The target is Activator of Hsp90 ATPase homolog 1-like protein, from Thermoactinomycetaceae.

Target sequence: MAETYSLRLLRGRTKNRIVVIPFEEAWLSLEMPGPFNLKSWSVTVTGIEASGAEFLDNCYYYGDRTLTLEMETSGGKRLGGTVRIRSVAVGPQARAVFDGAGFLDGFESL

Starting minibinder sequence: SFEEFAIAFAPQADDPEMRHLLRLFRRILRRMREVEAAAAAGEASSEEEREEIRPLRRRALYVMEWMLYKRRKRQQ

Predicted starting complex, target first:
């Protein structure tokens, strides 16, 4: 079973920095084979502003592609976890996809 | 050329968003120069260089398109 949650806030954390990533749209996607079993999760972000795109592009091409995401759903639920950047595309509709690389903190509150 | 574009565009990058884009663009151009210098010194195979250069050139074009898009929106 797949579920999606729209996001209203996204921050990226590396050991050196915390960066707010402003966007037009973002989603948290969950794969749940059972009601208490989270198999995997991912985050998709579109319409990323230049500051966020620069940060993510640097992480992807010049870093280790790993960071902690802190996010808030449109319903106000706070979640976070370590991710690996799957892709970053710069341009007028900059986008990024993140694969969850461990626990999703706050998953139980959804 | 990309370098000529960066030089011509720099006086117009007077807000934080444009400065972020120009910085991103210049970093891509710097990497392209490094790859080209390595090729001139005979340090890399031509096939590997072509593969690395093509994605870099594509990224540079997308960022340039982004800068032009933002400039157009600012003028409206």
């Amino acid at each position: 079973m797949a579920e999606t949650y729209s996001l209203r806030l996204l921050r990226g954390r590396t050991k050196n920095r915390i960066v707010v990533i402003p966007f037009e749209e973002a989603w948290l996607s969950l794969e749940m084979p059972g009601p208490f079993n989270l198999k995997s999760w991912s985050v998709t972000v579109t319409g990323i502003e230049a500051s966020g795109a620069e940060f993510l592009d640097n992480c992807y091409y010049y870093g280790d592609r790993t960071l902690t995401l802190e996010m808030e759903t449109s319903g106000g639920k706070r979640l976070g976890g370590t991710v690996r950047i799957r892709s970053v595309a710069v341009g007028p509709q900059a986008r990024a996809v993140f694969d969850g690389a461990g626990f999703l903190d706050g998953f139980e509150s959804l | 050329s990309f370098e000529e574009f960066a030089i011509a565009f720099a006086p117009q990058a007077d807000d934080p968003e444009m400065r972020h884009l120009l910085r991103l663009f210049r970093r891509i151009l710097r990497r392209m120069r490094e790859v080209e210098a390595a090729a001139a010194a005979g340090e890399a195979s031509s096939e590997e260089e072509r593969e690395e250069i093509r994605p870099l050139r594509r990224r540079a074009l997308y960022v340039m398109e982004w800068m032009l898009y933002k400039r157009r929106k600012r003028q409206q």

None of these binders has been made or tested, so all structures and binding effects are predictions.

## Round 1: Arg59

Q: The starting design is the first template, meaning the best design so far. Its Arg59, in helix 3, forms a salt bridge with target Asp57 and lies against target Tyr61. What does mutating Arg59 to His do?

A: The variant is predicted to bind far more weakly, and the template stays. The model cannot place the variant reliably on the target. Histidine, shorter and mostly uncharged, probably cannot reproduce arginine's interaction with Asp57.

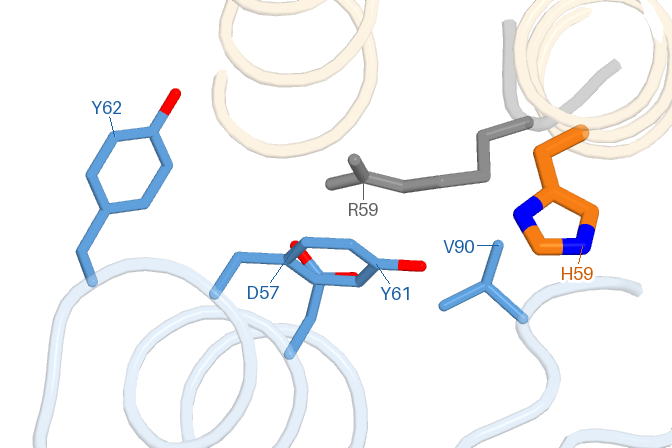
Arg59 to His, with the old side chain in gray, the new one in orange, and target Asp57, Tyr61, Tyr62 and Val90 in blue. Here and below, any dashes link polar atoms that lie close in one sampled model; the discussion ignores those that don't recur across predictions.

## Round 2: Tyr62 and Trp66

Q: In helix 3, binder Tyr62 touches target Val90, while Trp66 spreads across target Glu49, Ala50, Ala53 and the loop residues Val90, Gly91, Pro92 and Ala94. What follows from Tyr62 to Phe with Trp66 to Thr?

A: The modelled interaction gets much weaker, with no dependable binding arrangement, and neither mutation is kept. Losing tryptophan's broad ring is the likely cause, though the pair does not isolate it.

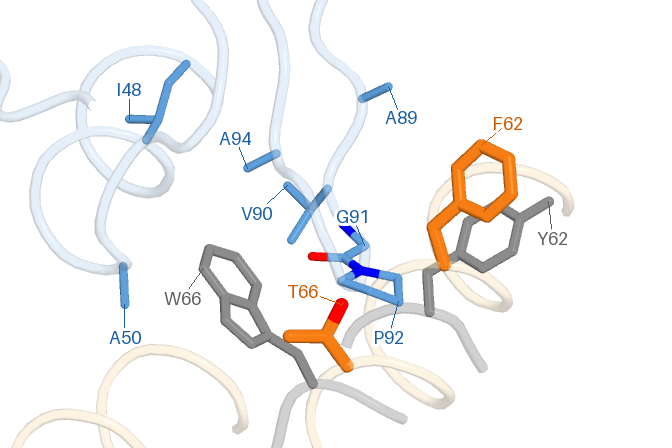
Tyr62 to Phe and Trp66 to Thr, near target Ala50, Val90, Gly91, Pro92 and Ala94.

## Round 3: His20

Q: Binder His20, in helix 2, rests on target Ala50 and Ser51 and hydrogen bonds to target Glu54. How does His20 to Lys fare?

A: By the model, it is much less likely to bind, and is dropped. Lysine still touches Ser51, but loses the hydrogen bond and comes near the positive target Arg17. That loss and the repulsion probably outweigh a new salt bridge from binder Arg27 to Glu54.

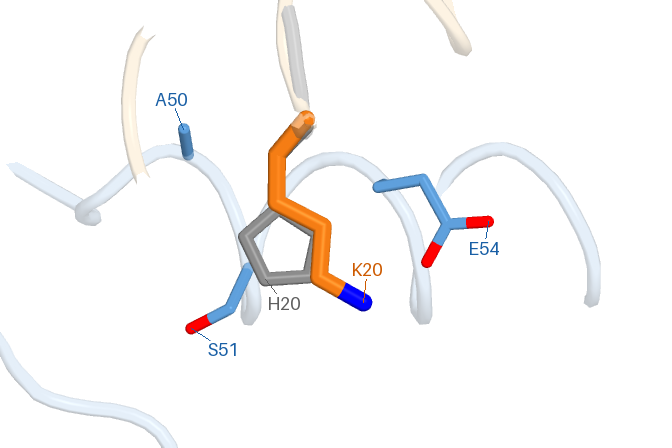
His20 to Lys, beside target Ala50, Ser51 and Glu54.

## Round 4: Leu21

Q: Binder Leu21, in helix 2, sits against target Ala50. What is the effect of Leu21 to Phe?

A: Predicted binding is far weaker, so leucine stays. Phenylalanine touches the same alanine, and the contacts do not explain the loss. The larger, rigid ring may fit poorly here.

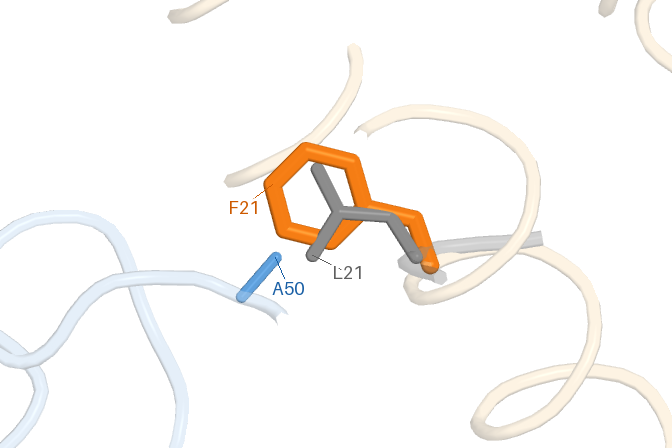
Leu21 to Phe, next to target Ala50.

## Round 5: Glu17

Q: Binder Glu17, in helix 2, also contacts target Ala50. What happens with Glu17 to Leu?

A: The design becomes much less likely to bind in the model, and is set aside. No clear docking emerges. This position may need a polar side chain able to accept a hydrogen bond, which leucine lacks.

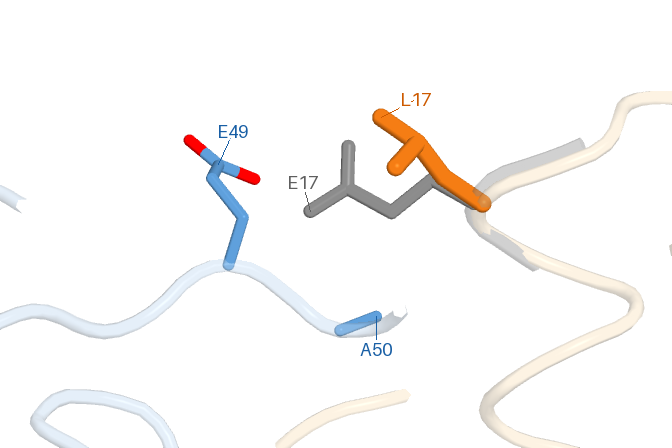
Glu17 to Leu, with target Glu49 and Ala50.

## Round 6: Arg59

Q: Binder Arg59 pairs with target Asp57 and leans on target Tyr61. What does Arg59 to Ala do?

A: It greatly weakens the modelled interaction, and arginine remains. The binder's placement becomes uncertain. A methyl group presumably offers neither the reach nor the charged end that arginine brings to these residues.

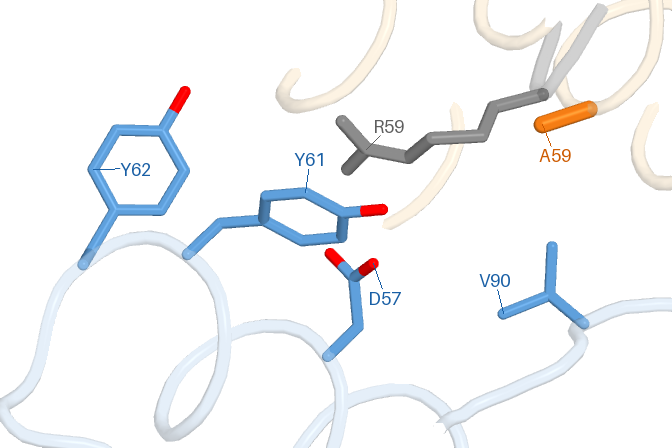
Arg59 to Ala, facing target Asp57, Tyr61, Tyr62 and Val90.

## Round 7: His20

Q: Binder His20 combines a hydrogen bond to target Glu54 with packing against target Ala50 and Ser51. How does His20 to Gln compare?

A: This variant is predicted to bind much more weakly and is discarded. It has no trustworthy bound structure. Since glutamine can also hydrogen bond, the result suggests that the shape of histidine's ring matters too.

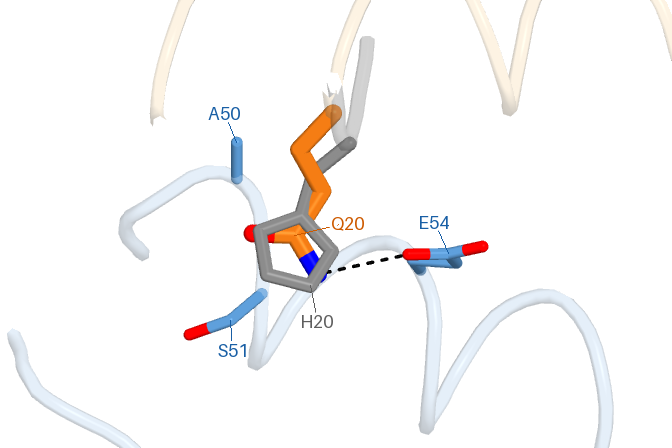
His20 to Gln, near target Ala50, Ser51 and Glu54.

## Round 8: Arg23 and Leu24

Q: In helix 2, binder Arg23 lies against target Glu54 and forms a salt bridge with it, while Leu24 touches target Asp57 and Val90. What comes of Arg23 to Glu with Leu24 to His?

A: Binding is far less likely, by the model, and both are left behind. The complex is too uncertain to read contacts from. Charge repulsion at Glu54, a polar ring beside Val90, or both could be responsible.

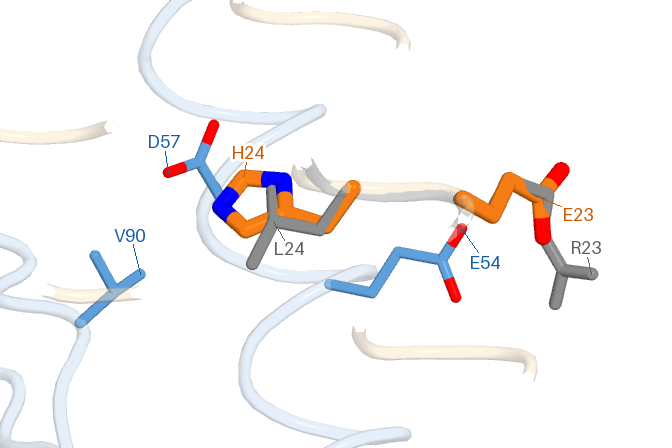
Arg23 to Glu and Leu24 to His, overlaid on the template's pose, with target Glu54, Asp57 and Val90.

## Round 9: Glu17 and Val63

Q: Binder Glu17 meets target Ala50, and binder Val63, in helix 3, meets target Val90. What results from Glu17 to Ala with Val63 to Arg?

A: The modelled interaction weakens sharply, leaving the template unchanged. No reliable placement is found. Alanine removes a polar group and arginine brings bulk and charge to a nonpolar contact, so either might do the damage.

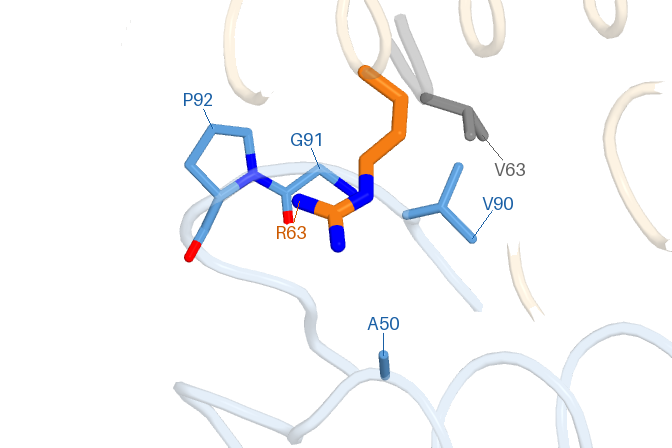
Val63 to Arg, overlaid on the template's pose, with target Ala50, Val90, Gly91 and Pro92.

## Round 10: Arg23

Q: Binder Arg23 makes a salt bridge to target Glu54. What does Arg23 to Glu do alone?

A: The design is predicted to bind more weakly, though the loss is smaller than in round 8, and it is not kept. Glu23 only grazes the like-charged Glu54. Other binder residues may soften the loss: His20 now packs against Glu54, and Arg27 gains a salt bridge to it and a backbone hydrogen bond with target Tyr62.

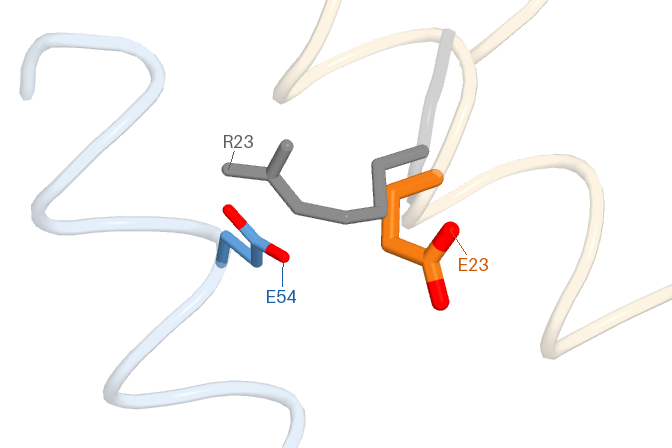
Arg23 to Glu, beside target Glu54.

## Round 11: Arg27

Q: Binder Arg27, in helix 2, hydrogen bonds to target Asn58 and lies against both it and target Tyr62. How does Arg27 to Met fare?

A: Predicted binding is about the same, and the template keeps arginine. Methionine gives up Asn58 but still touches Tyr62 and gains a backbone hydrogen bond with it, which may balance the exchange.

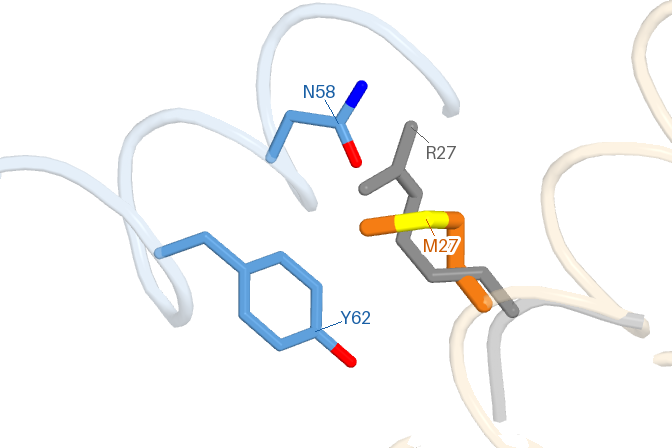
Arg27 to Met, with target Asn58 and Tyr62.

## Round 12: Leu21 and Arg59

Q: Binder Leu21 contacts target Ala50, and binder Arg59 engages target Asp57 and Tyr61. What follows from Leu21 to Thr with Arg59 to Phe?

A: The model rates this pair far less likely to bind, and it is dropped. How it would dock is unclear. Given the earlier Arg59 mutations, losing arginine could be enough, and threonine's share is unknown.

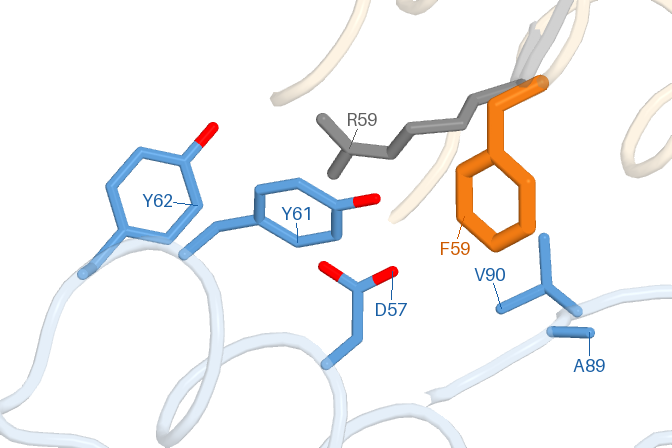
Arg59 to Phe, overlaid on the template's pose, with target Asp57, Tyr61, Tyr62, Ala89 and Val90.

## Round 13: Leu24

Q: Binder Leu24 lies against target Asp57 and Val90. What does Leu24 to His do by itself?

A: Much weaker binding is predicted, so leucine is retained. The model settles on no convincing complex. A polar ring probably suits Val90 poorly, and this mutation alone could account for the result of round 8.

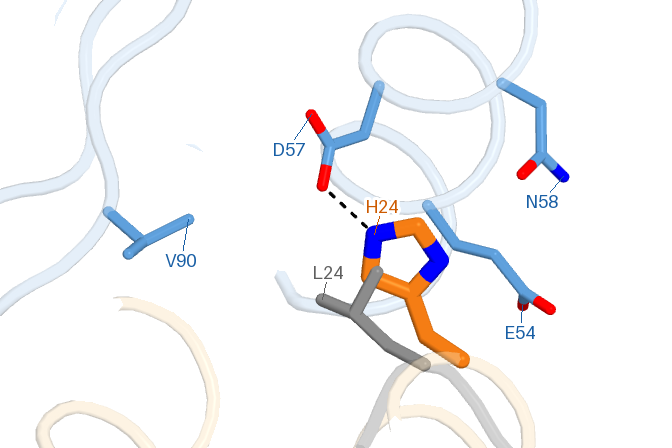
Leu24 to His, among target Glu54, Asp57, Asn58 and Val90.

## Round 14: Leu21 and Arg59

Q: With binder Leu21 on target Ala50 and binder Arg59 on target Asp57 and Tyr61, what is the effect of Leu21 to Pro plus Arg59 to Phe?

A: The modelled interaction gets far weaker, and neither is adopted. The bound position is again uncertain. Proline may distort helix 2, and phenylalanine cannot form a salt bridge, but their effects cannot be separated.

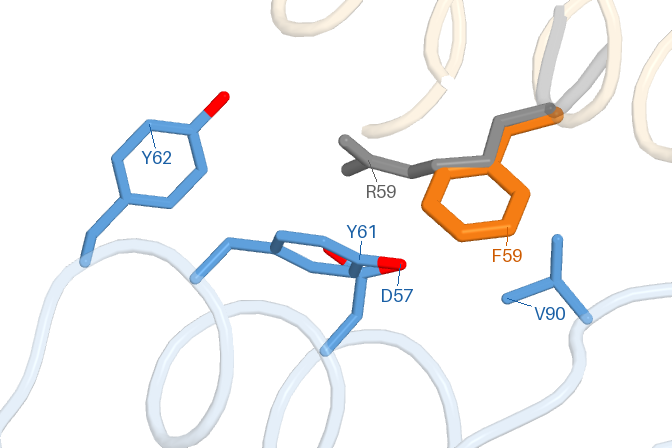
Arg59 to Phe, superimposed on the template's pose, near target Asp57, Tyr61, Tyr62 and Val90.

## Round 15: Arg27 and Lys70

Q: Binder Arg27 contacts target Asn58 and Tyr62, while binder Lys70, in helix 3, has no lasting contact with the target. What happens with Arg27 to Ile and Lys70 to Val?

A: By the model, the variant is about as likely to bind as the template, which stays. Ile27 rests on Tyr62, and Val70 makes no regular contact. As in round 11, packing against the tyrosine seems sufficient at position 27.

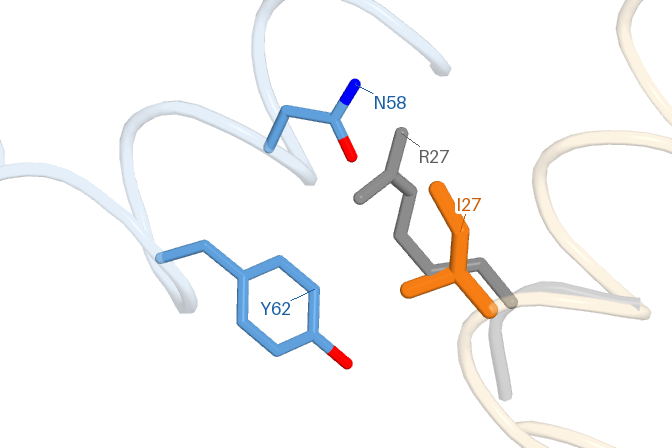
Arg27 to Ile, beside target Asn58 and Tyr62.

## Round 16: Arg31

Q: Binder Arg31, in helix 2, only brushes target Tyr62. What does Arg31 to His do?

A: The design is predicted to bind more tightly and becomes the template. His31 both lies against Tyr62 and hydrogen bonds to it. A compact polar ring probably matches the tyrosine better than a long, flexible arginine does.

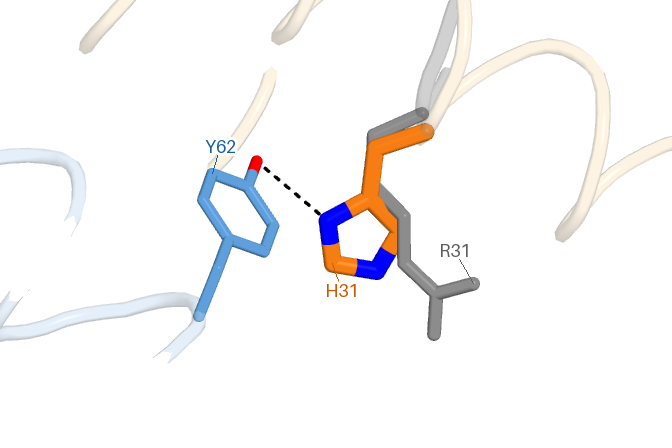
Arg31 to His, next to target Tyr62.

## Round 17: Arg59

Q: In the template carrying His31, binder Arg59 still pairs with target Asp57 and touches target Tyr61. How does Arg59 to Lys fare?

A: Predicted binding falls steeply, and arginine stays. Lysine keeps both interactions and also reaches target Val90, so the contacts leave the drop unexplained. Positive charge is apparently not enough, and arginine's flat guanidinium group, with its distinct hydrogen bond geometry, may be what counts.

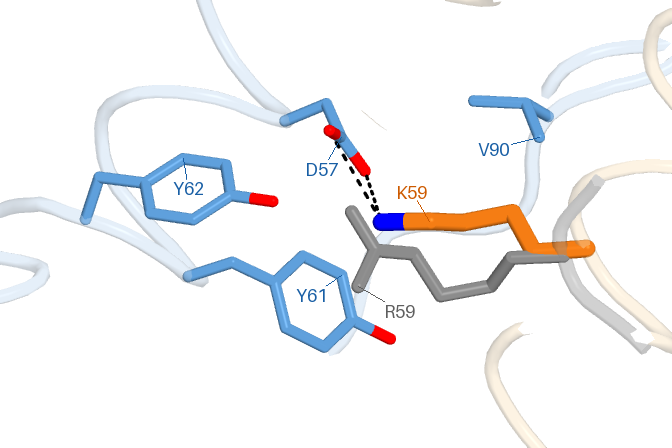
Arg59 to Lys, with target Asp57, Tyr61, Tyr62 and Val90.

## Round 18: Tyr62

Q: The binder's own Tyr62 rests on target Val90. What comes of Tyr62 to Ala?

A: The modelled interaction gets stronger, and Ala62 joins His31 in the template. Alanine still touches Val90, so no new contact explains the gain. A small residue that favors helices may steady helix 3 or sit more easily against the loop.

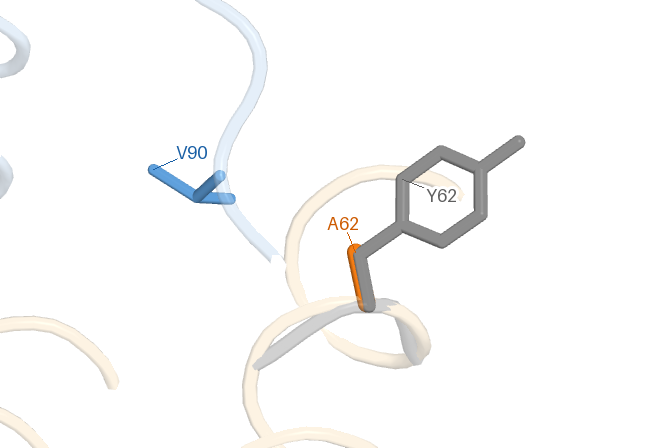
Binder Tyr62 to Ala, beside target Val90.

## Round 19: Ala60 and Tyr69

Q: In helix 3, binder Ala60 makes no consistent target contact, and binder Tyr69 lies on target Pro92. What results from Ala60 to Leu with Tyr69 to Glu?

A: The variant is more likely to bind, by the model, and both mutations are carried forward. Glu69 still touches Pro92, Leu60 stays off the target, and binder Leu24 regains the contact with target Val90 seen in the starting design. Leu60 might adjust the binder's own packing, or Glu69 might suit the interface edge, but neither can be credited alone.

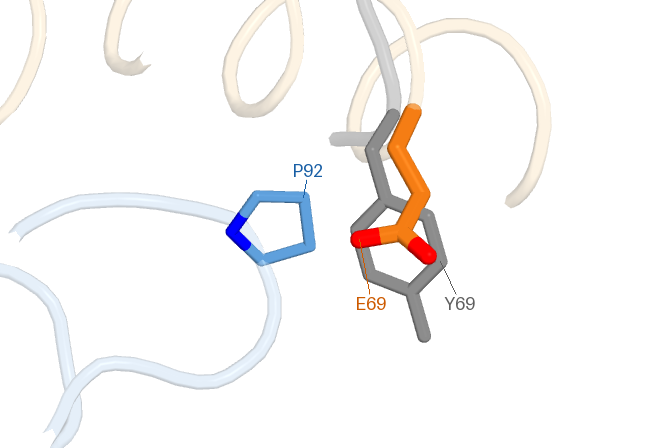
Tyr69 to Glu, next to target Pro92.

## The final design

The best design combines Arg31 to His, Ala60 to Leu, Tyr62 to Ala and Tyr69 to Glu. It is predicted to bind far more tightly than the starting design, with a confidently modelled interface.

Final sequence: SFEEFAIAFAPQADDPEMRHLLRLFRRILRHMREVEAAAAAGEASSEEEREEIRPLRRRLLAVMEWMLEKRRKRQQ

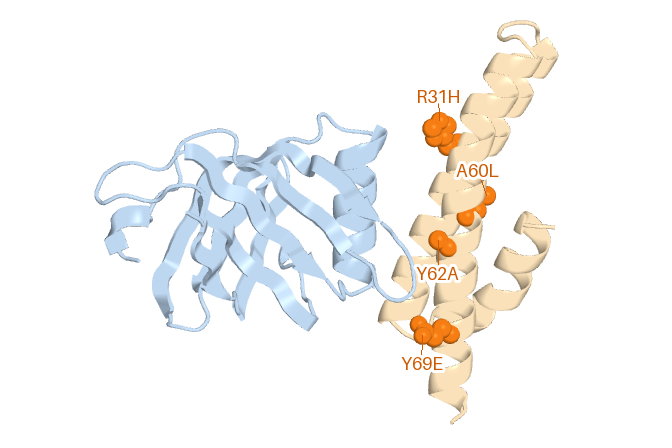
The final complex, with the target in pale blue, the binder in pale orange and the side chains that differ from the start as orange spheres.

## What this target wants

The predictions favor two binder helices covering the target's helical stretch from Ala50 to Tyr62 and its loop from Val90 to Ala94.

On binder helix 2, they favor Glu17, which in the final model hydrogen bonds to the backbone of target Ala50 despite the like-charged target Glu49 nearby. Histidines at 20 and 31 combine packing with hydrogen bonds to target Glu54 and Tyr62, respectively. Leucines at 21 and 24 suit target Ala50 and Val90. Position 23, beside target Glu54, does better with arginine than glutamate, while position 27 accepts arginine or a nonpolar side chain that reaches target Tyr62.

On binder helix 3, they favor arginine specifically at 59, paired with target Asp57, and a small residue at 62. Val63 and the broad Trp66 cover the target loop and appear worth keeping, although each is changed only alongside another mutation. Glu65 and Glu69 border target Pro92, and Leu60 and Glu69 are supported only as a pair.

The predictions argue against replacing binder Arg59, even with lysine, or exchanging His20 for a flexible polar residue. They also disfavor leucine at 17, a bulky ring at 21, negative charge at 23 and a polar ring at 24.